Antibody Fv variants against a Streptomyces IPT/TIG domain-containing protein

Target, an IPT/TIG domain-containing protein from Streptomyces: MMTMSLQIDSIDPAQGKQGDQVTLTGTLLRAQALRWGEEEWEEGQWEGGGSKPGEAEIYFTVPEGEGTIQVVAVNGDEQSNAVEFTYV

Starting Fv, with its heavy and light chains each numbered sequentially: VH: QVQLVQSGAEVKKPGASVKVSCKGSGYTFTFSDIHWVRQAPGQRLEWIGEIFPLISYAKYNQKFKGRVTLTVDISASTAYMELSSLRSEDTAVYYCARTGYYDDGDALDIWGQGTLVTVSS VL: DVVMTQSPLSLPVTPGEPASISCRSSQSRPANILAKFLNWYLQKPGQSPQLLIYGASNRASGVPDRFSGSGSGTDFTLKISRVEAEDVGVYYCMQILFRPPTFGQGTKVEIK

The predicted pose of the binder on its target:
Amino acid sequence: MMTMSLQIDSIDPAQGKQGDQVTLTGTLLRAQALRWGEEEWEEGQWEGGGSKPGEAEIYFTVPEGEGTIQVVAVNGDEQSNAVEFTYV
Amino acid sequence: QVQLVQSGAEVKKPGASVKVSCKGSGYTFTFSDIHWVRQAPGQRLEWIGEIFPLISYAKYNQKFKGRVTLTVDISASTAYMELSSLRSEDTAVYYCARTGYYDDGDALDIWGQGTLVTVSS
Amino acid sequence: DVVMTQSPLSLPVTPGEPASISCRSSQSRPANILAKFLNWYLQKPGQSPQLLIYGASNRASGVPDRFSGSGSGTDFTLKISRVEAEDVGVYYCMQILFRPPTFGQGTKVEIK
């Protein structure tokens, strides 16, 4: 059984404000949490499965904040690449 | 013919564990995840968790935190759900179901026949 | 957890007449994406649930065209244009977008 490394391929939208819905797409099935800057969230919406092993979409709502935030998917000590979200 | 066939009914005492099996046939077992759902008498259907056989990875409803374990045996095309520290309120019919993947989303398209688990003292 | 609320909970119908069941989600963000993950099931007496409608409006394989689904945002509807005796059972809506996935309370359809 092959374990696929966590990877974020896209974040859409990459800019927005509190309350906006964001979608992450990538090799995300094994994600257990999202790291939003210094915060870590275990709640979210995951759509798993599909034709590629480990492929998933993660949906979340943008919290209150400002500036540019790094977003990382995590499973314990394992983490994906980072992508950026910018408050506008 | 795609089907999921579950193990037979179980009677357990409080504090025991139960392990229910779910054997898939008629499709490639690793192409769909397996969900577990239960239905207590007079209650709505309740999601327990899911397991993705290809990578042997499970996600759980936090309500069952620490009491449920989902596993698979790919060579036997069989998924298992083990529920420990049983209580009387765990009396229910337990179903397995697979995900069908559609252009317009996911759905549990094939269900097992259900396994009655009765917990009584 | 996201609460799915069905109405009515009991629906006696005369054969040949229409039936309509509503399902409302306590959460809708984003509203148009919930429909993609909104499904309807029928549990006939003594049977496991069977898929009727996926993605709010698409009939599953083998489901008669008297069944239709619609809705968006938080509000969804299942309609049976002409109820037949074989349609008796409990109908559930289910969302699989938010974790945990959740079901409505069920609507018992029976012949009066």

All structures and binding outcomes here are predictions drawn from modeled interfaces, not measurements.

Trial 1. Heavy Phe52, which lay against target Leu29, was changed to Met, and heavy Leu54, which touched target Pro53, to Phe. The pair was predicted to impair binding and was dropped. No reliable bound arrangement emerged. Reshaping these hydrophobic contacts may have spoiled the fit, but neither change could be blamed individually.

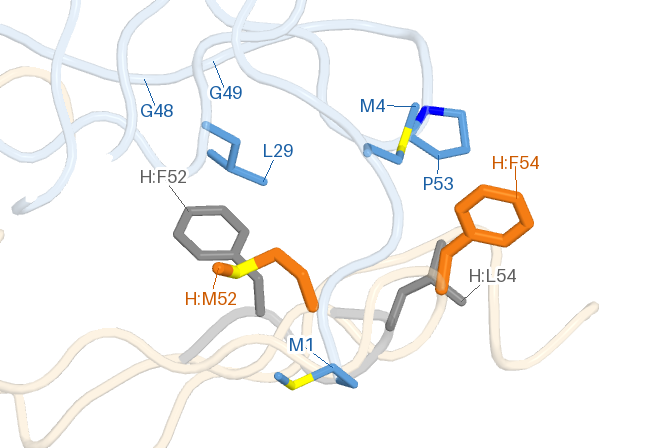
Heavy Phe52 to Met and Leu54 to Phe, with old side chains gray, new ones orange, and target residues, including Leu29 and Pro53, blue. In every panel, a dashed line is a polar contact in that particular model; some don't hold up in repeat predictions, and the text doesn't count them.

Trial 2. Heavy Tyr57 to Phe was combined with light Pro30 to His. The tyrosine had touched target Leu29 and Arg30, and the proline target Gln21. Predicted binding was essentially unchanged, so the starting design stayed. Phe57 kept only the Arg30 contact, while His30 hydrogen-bonded to Gln21 and reached target Glu47 and Phe60. Light Arg29 also gained a salt bridge to Glu47. Gains and losses may have canceled out.

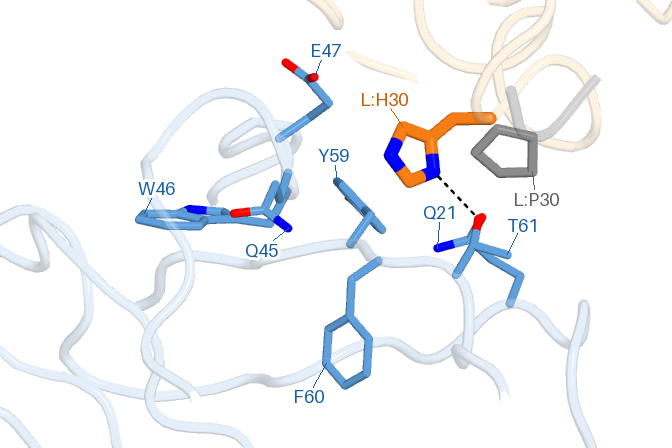
Light Pro30 to His near target Gln21, Glu47 and Phe60, with the old binder overlaid on the new pose.

Trial 3. Heavy Ile55, resting on target Met2 and Leu29, was changed to Thr. This was predicted to impair binding and was not kept. The complex could not be modeled with confidence; a smaller, more polar side chain probably covered those hydrophobic residues poorly.

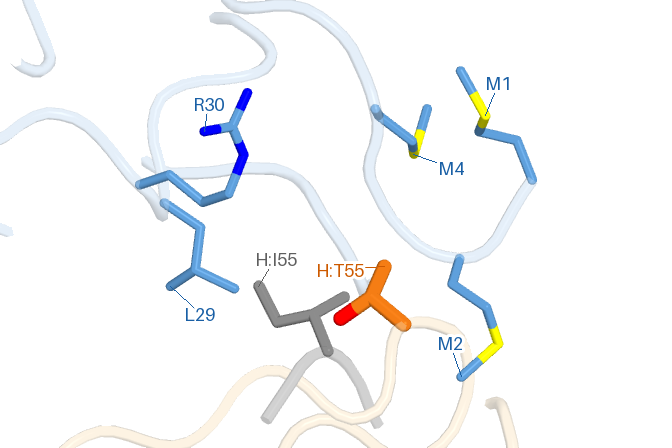
Heavy Ile55 to Thr beside target Met2, Met4 and Leu29.

Trial 4. Light Pro30, in contact with target Gln21, was changed to Gln. The prediction for binding hardly moved, and Pro remained. The glutamine only grazed target Gln21, Tyr59, Phe60 and Thr61, suggesting that its extra length brought little useful packing.

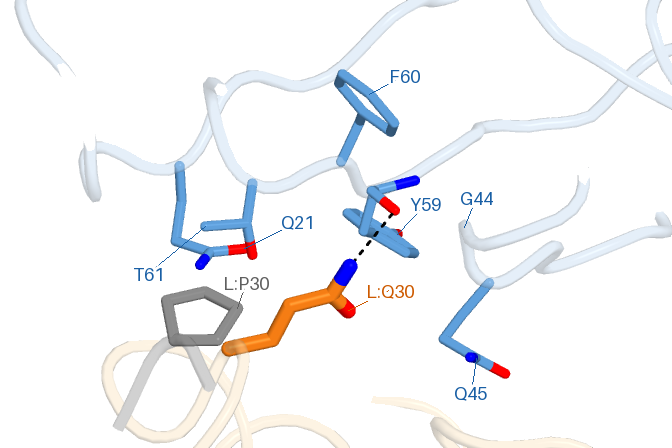
Light Pro30 to Gln near target Gln21, Tyr59, Phe60 and Thr61, with the old binder overlaid on the new pose.

Trial 5. Heavy Tyr57 to Ile replaced the ring that lay on target Leu29 and Arg30. The change, predicted to impair binding, was discarded. It yielded no dependable pose. Since Phe had been tolerated in trial 2, albeit alongside another change, a flat aromatic ring probably suited this site better than a branched side chain.

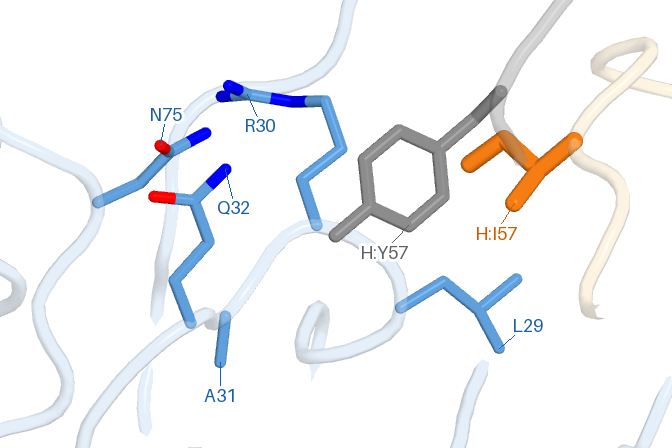
Heavy Tyr57 to Ile with target Leu29, Arg30 and Gln32.

Trial 6. Light Pro30 to Leu again altered the CDR-L1 residue touching target Gln21. It was predicted to improve binding and gave the best design so far. Leucine retained that contact and extended to target Glu47, Tyr59 and Phe60. Salt bridges formed from light Arg29 to Glu47 and from light Lys36 to target Glu57, although heavy Tyr57 left target Leu29. A nonpolar side chain likely fitted this partly aromatic patch better than Gln, and may have helped position its charged neighbors.

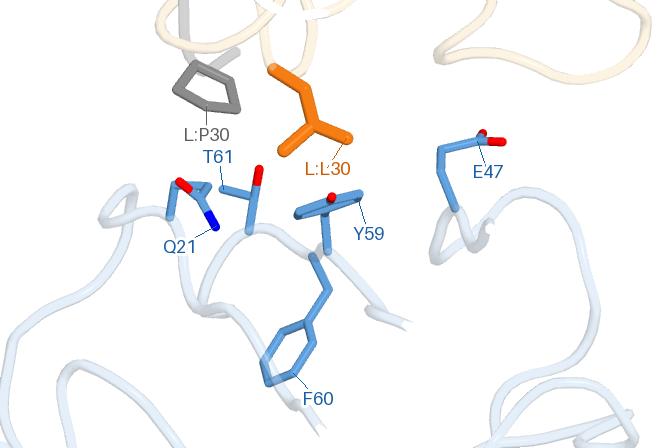
Light Pro30 to Leu among target Gln21, Glu47, Tyr59 and Phe60.

Trial 7. Light Arg29 to Leu came with light Leu30 to Phe. The arginine had made a salt bridge to target Glu47 and a hydrogen bond to the backbone of target Gly44; Leu30 had touched target Gln21, Glu47, Tyr59 and Phe60. Together they were predicted to impair binding, and neither was kept. Phe30 preserved the packing partners, but light Leu29 merely brushed target Thr61, making the lost polar contacts the likelier cause.

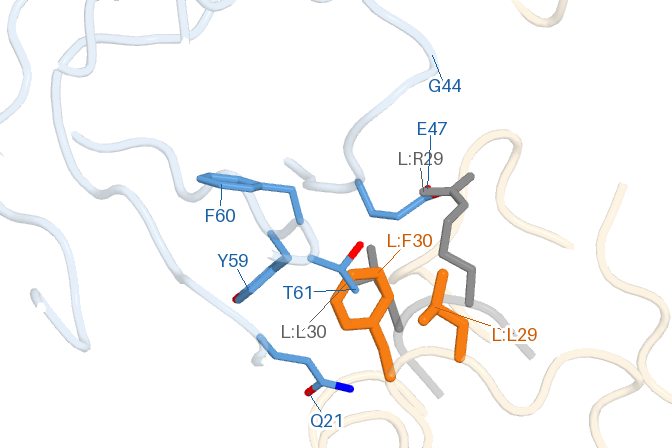
Light Arg29 to Leu and Leu30 to Phe near target Gly44, Glu47, Tyr59 and Phe60.

Trial 8. Light Arg29, the partner of target Gly44 and Glu47, was changed to Leu alone. This too was predicted to impair binding, so Arg stayed. Leucine found no lasting contact, and gains elsewhere, including a salt bridge from heavy Lys59 to target Glu43, did not compensate. The site apparently called for a long, positive side chain able to reach Glu47.

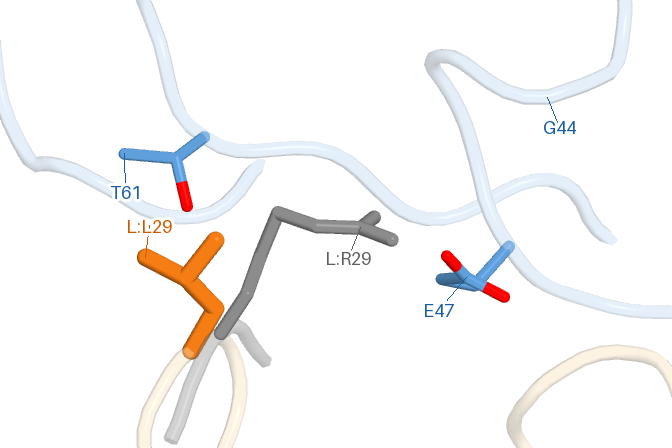
Light Arg29 to Leu with target Gly44, Glu47 and Thr61.

Trial 9. Heavy Phe31 in CDR-H1, which leaned on target Pro53, was changed to Asp. Predicted to improve binding, it joined light Leu30 in the best design so far. Aspartate touched the same proline and gained no partner, so the contacts did not explain the benefit.

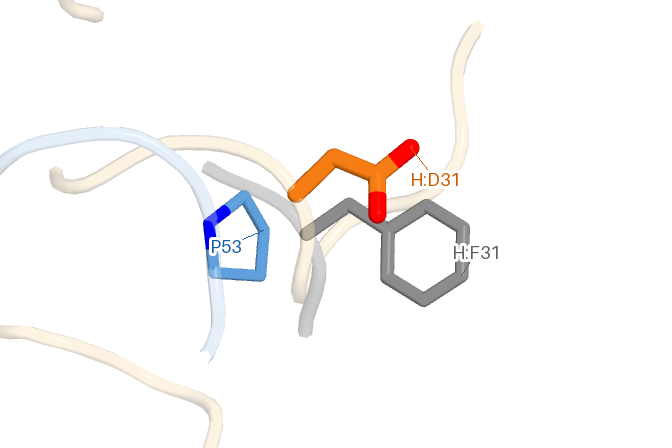
Heavy Phe31 to Asp beside target Pro53.

Trial 10. Heavy Asp106 to Pro was paired with light Phe98 to Tyr. The aspartate had skimmed target Gly50, and the phenylalanine had rested on target Glu47. The combination was predicted to improve binding greatly, and both changes were carried forward. Pro106 had no persistent target contact, while Tyr98 stayed against Glu47. Light Arg99 gained packing with target Trp46, and the backbone of light Arg29 hydrogen-bonded to target Thr61, though light Leu30 lost target Gln21. Proline may have stiffened CDR-H3, or tyrosine may have better suited its polar surroundings; their contributions were not separated.

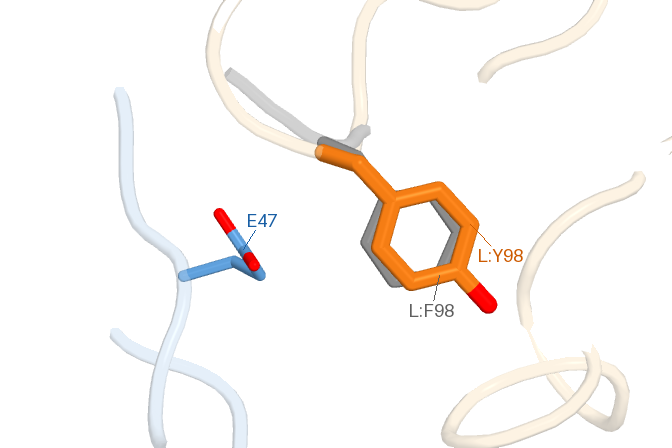
Light Phe98 to Tyr beside target Glu47.

Trial 11. Light Tyr98, lying against target Glu47, was changed to His. Binding was predicted to stay about level, and Tyr was retained. Histidine kept the packing and added a hydrogen bond to Glu47, while light Arg29 lost its bond to target Thr61. Either polar ring seemed adequate here.

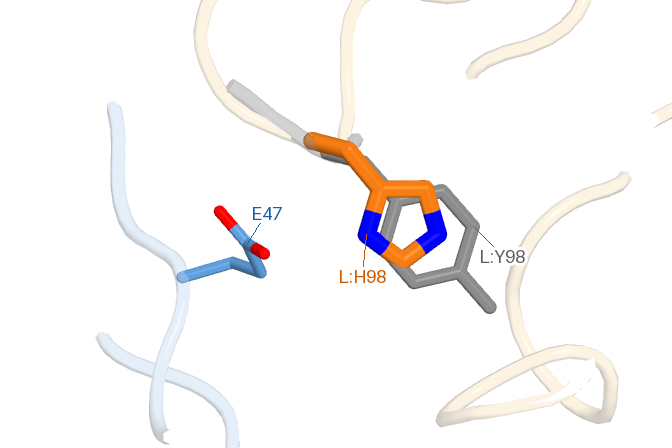
Light Tyr98 to His beside target Glu47.

Trial 12. Light Phe37 to Tyr and light Tyr98 to Arg replaced rings touching target Tyr59 and Glu47, respectively. They were predicted to impair binding severely and were rejected. Tyr37 added a hydrogen bond to Tyr59. Arg98 formed a salt bridge with Glu47 and bonded to the backbone of target Gly44, while light Arg29 lost both interactions and its bond to target Thr61. The new arginine may thus have displaced a useful one by competing for its partners.

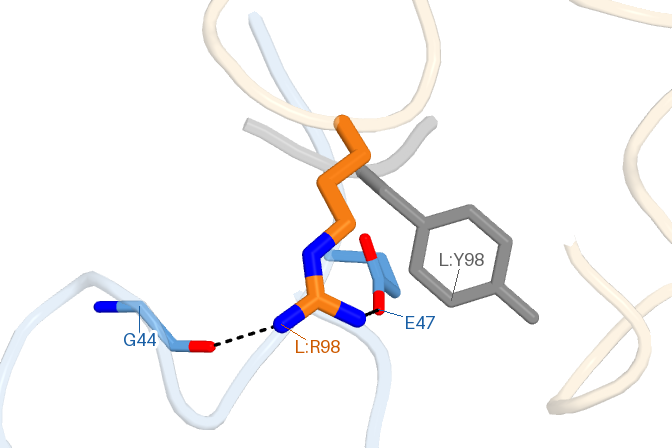
Light Tyr98 to Arg with target Gly44 and Glu47.

Trial 13. Heavy Tyr101 in CDR-H3, which lay along target Gly50, Ser51 and Lys52, was changed to Gln. The change was predicted to impair binding and was left out. Glutamine made no stable contact with the target. A broad ring probably covered this strand, where glycine leaves the backbone accessible, as a flexible amide could not.

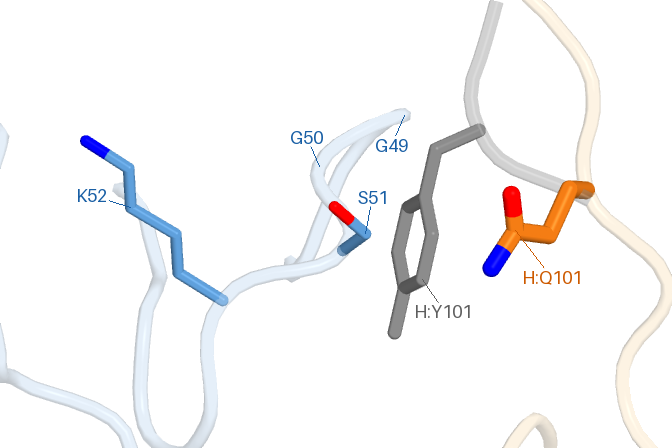
Heavy Tyr101 to Gln alongside target Gly50, Ser51 and Lys52.

Trial 14. Light Phe37, set against target Tyr59, was changed to Ile. This was predicted to impair binding, leaving the best design so far unaltered. Isoleucine no longer held the contact, despite gains elsewhere such as a hydrogen bond from light Asn32 to target Gln21. It likely lacked the reach and flat face needed to meet the tyrosine ring.

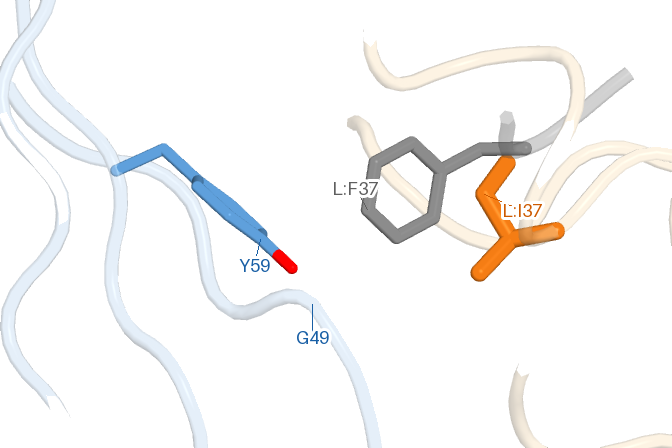
Light Phe37 to Ile with target Gly49 and Tyr59.

Trial 15. Light Phe37 to Tyr, at the same contact with target Tyr59, was tried alone. It made little difference to predicted binding, so Phe stayed. Tyrosine preserved the packing and hydrogen-bonded to Tyr59. Light Arg29 lost its bonds to target Gly44 and Thr61 but kept its salt bridge. Either ring apparently served, which pointed to light Arg98, alone or in combination, as the problem in trial 12.

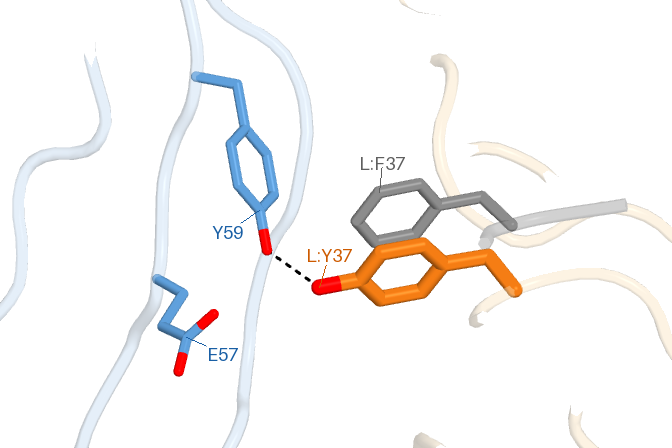
Light Phe37 to Tyr with target Glu57 and Tyr59.

The best design overall came from trial 10 and carried heavy Phe31 to Asp, heavy Asp106 to Pro, light Pro30 to Leu and light Phe98 to Tyr. Its interface was modeled with confidence, and it was predicted to bind far better than the starting design.

Final Fv: VH: QVQLVQSGAEVKKPGASVKVSCKGSGYTFTDSDIHWVRQAPGQRLEWIGEIFPLISYAKYNQKFKGRVTLTVDISASTAYMELSSLRSEDTAVYYCARTGYYDDGPALDIWGQGTLVTVSS VL: DVVMTQSPLSLPVTPGEPASISCRSSQSRLANILAKFLNWYLQKPGQSPQLLIYGASNRASGVPDRFSGSGSGTDFTLKISRVEAEDVGVYYCMQILYRPPTFGQGTKVEIK

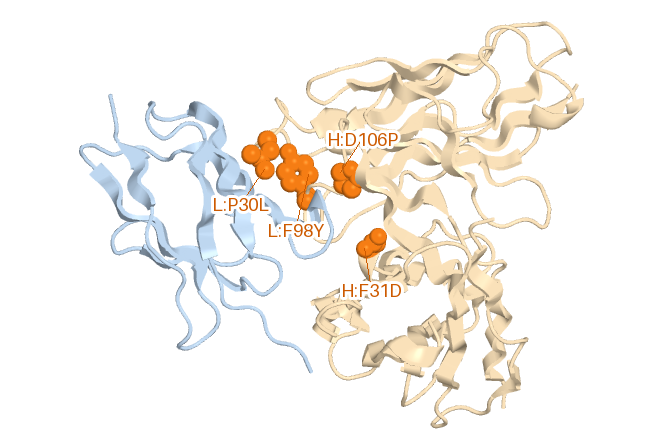
The whole final complex, with the target pale blue, the binder pale orange, and side chains that differ from the start as orange spheres.

On the light chain, the predictions favored nonpolar packing around target Tyr59, with Leu at position 30 and an aromatic ring at 37, accompanied by Ile33 and Leu97. They also favored light Arg29 paired with target Glu47, and a ring such as Tyr or His at light 98. In the final model, light Arg99 and Lys36 formed further salt bridges to target Glu47 and Glu57, respectively, though neither was varied.

On the heavy chain, the predictions favored hydrophobic Ile55 and an aromatic residue at 57 over target Leu29 and Arg30, and the ring of Tyr101 along target Gly50 to Lys52. Heavy Asp31 was preferred to Phe for unclear reasons. Heavy Phe52 and Leu54 were supported only as a pair, as were heavy Pro106 and light Tyr98.

The predictions argued against trading the rings at heavy 57, heavy 101 or light 37 for the nonaromatic side chains tried, putting a small polar residue at heavy 55, removing the charge at light 29, or placing a potentially competing Arg at light 98. Extra hydrogen bonds alone were no assurance of better predicted binding.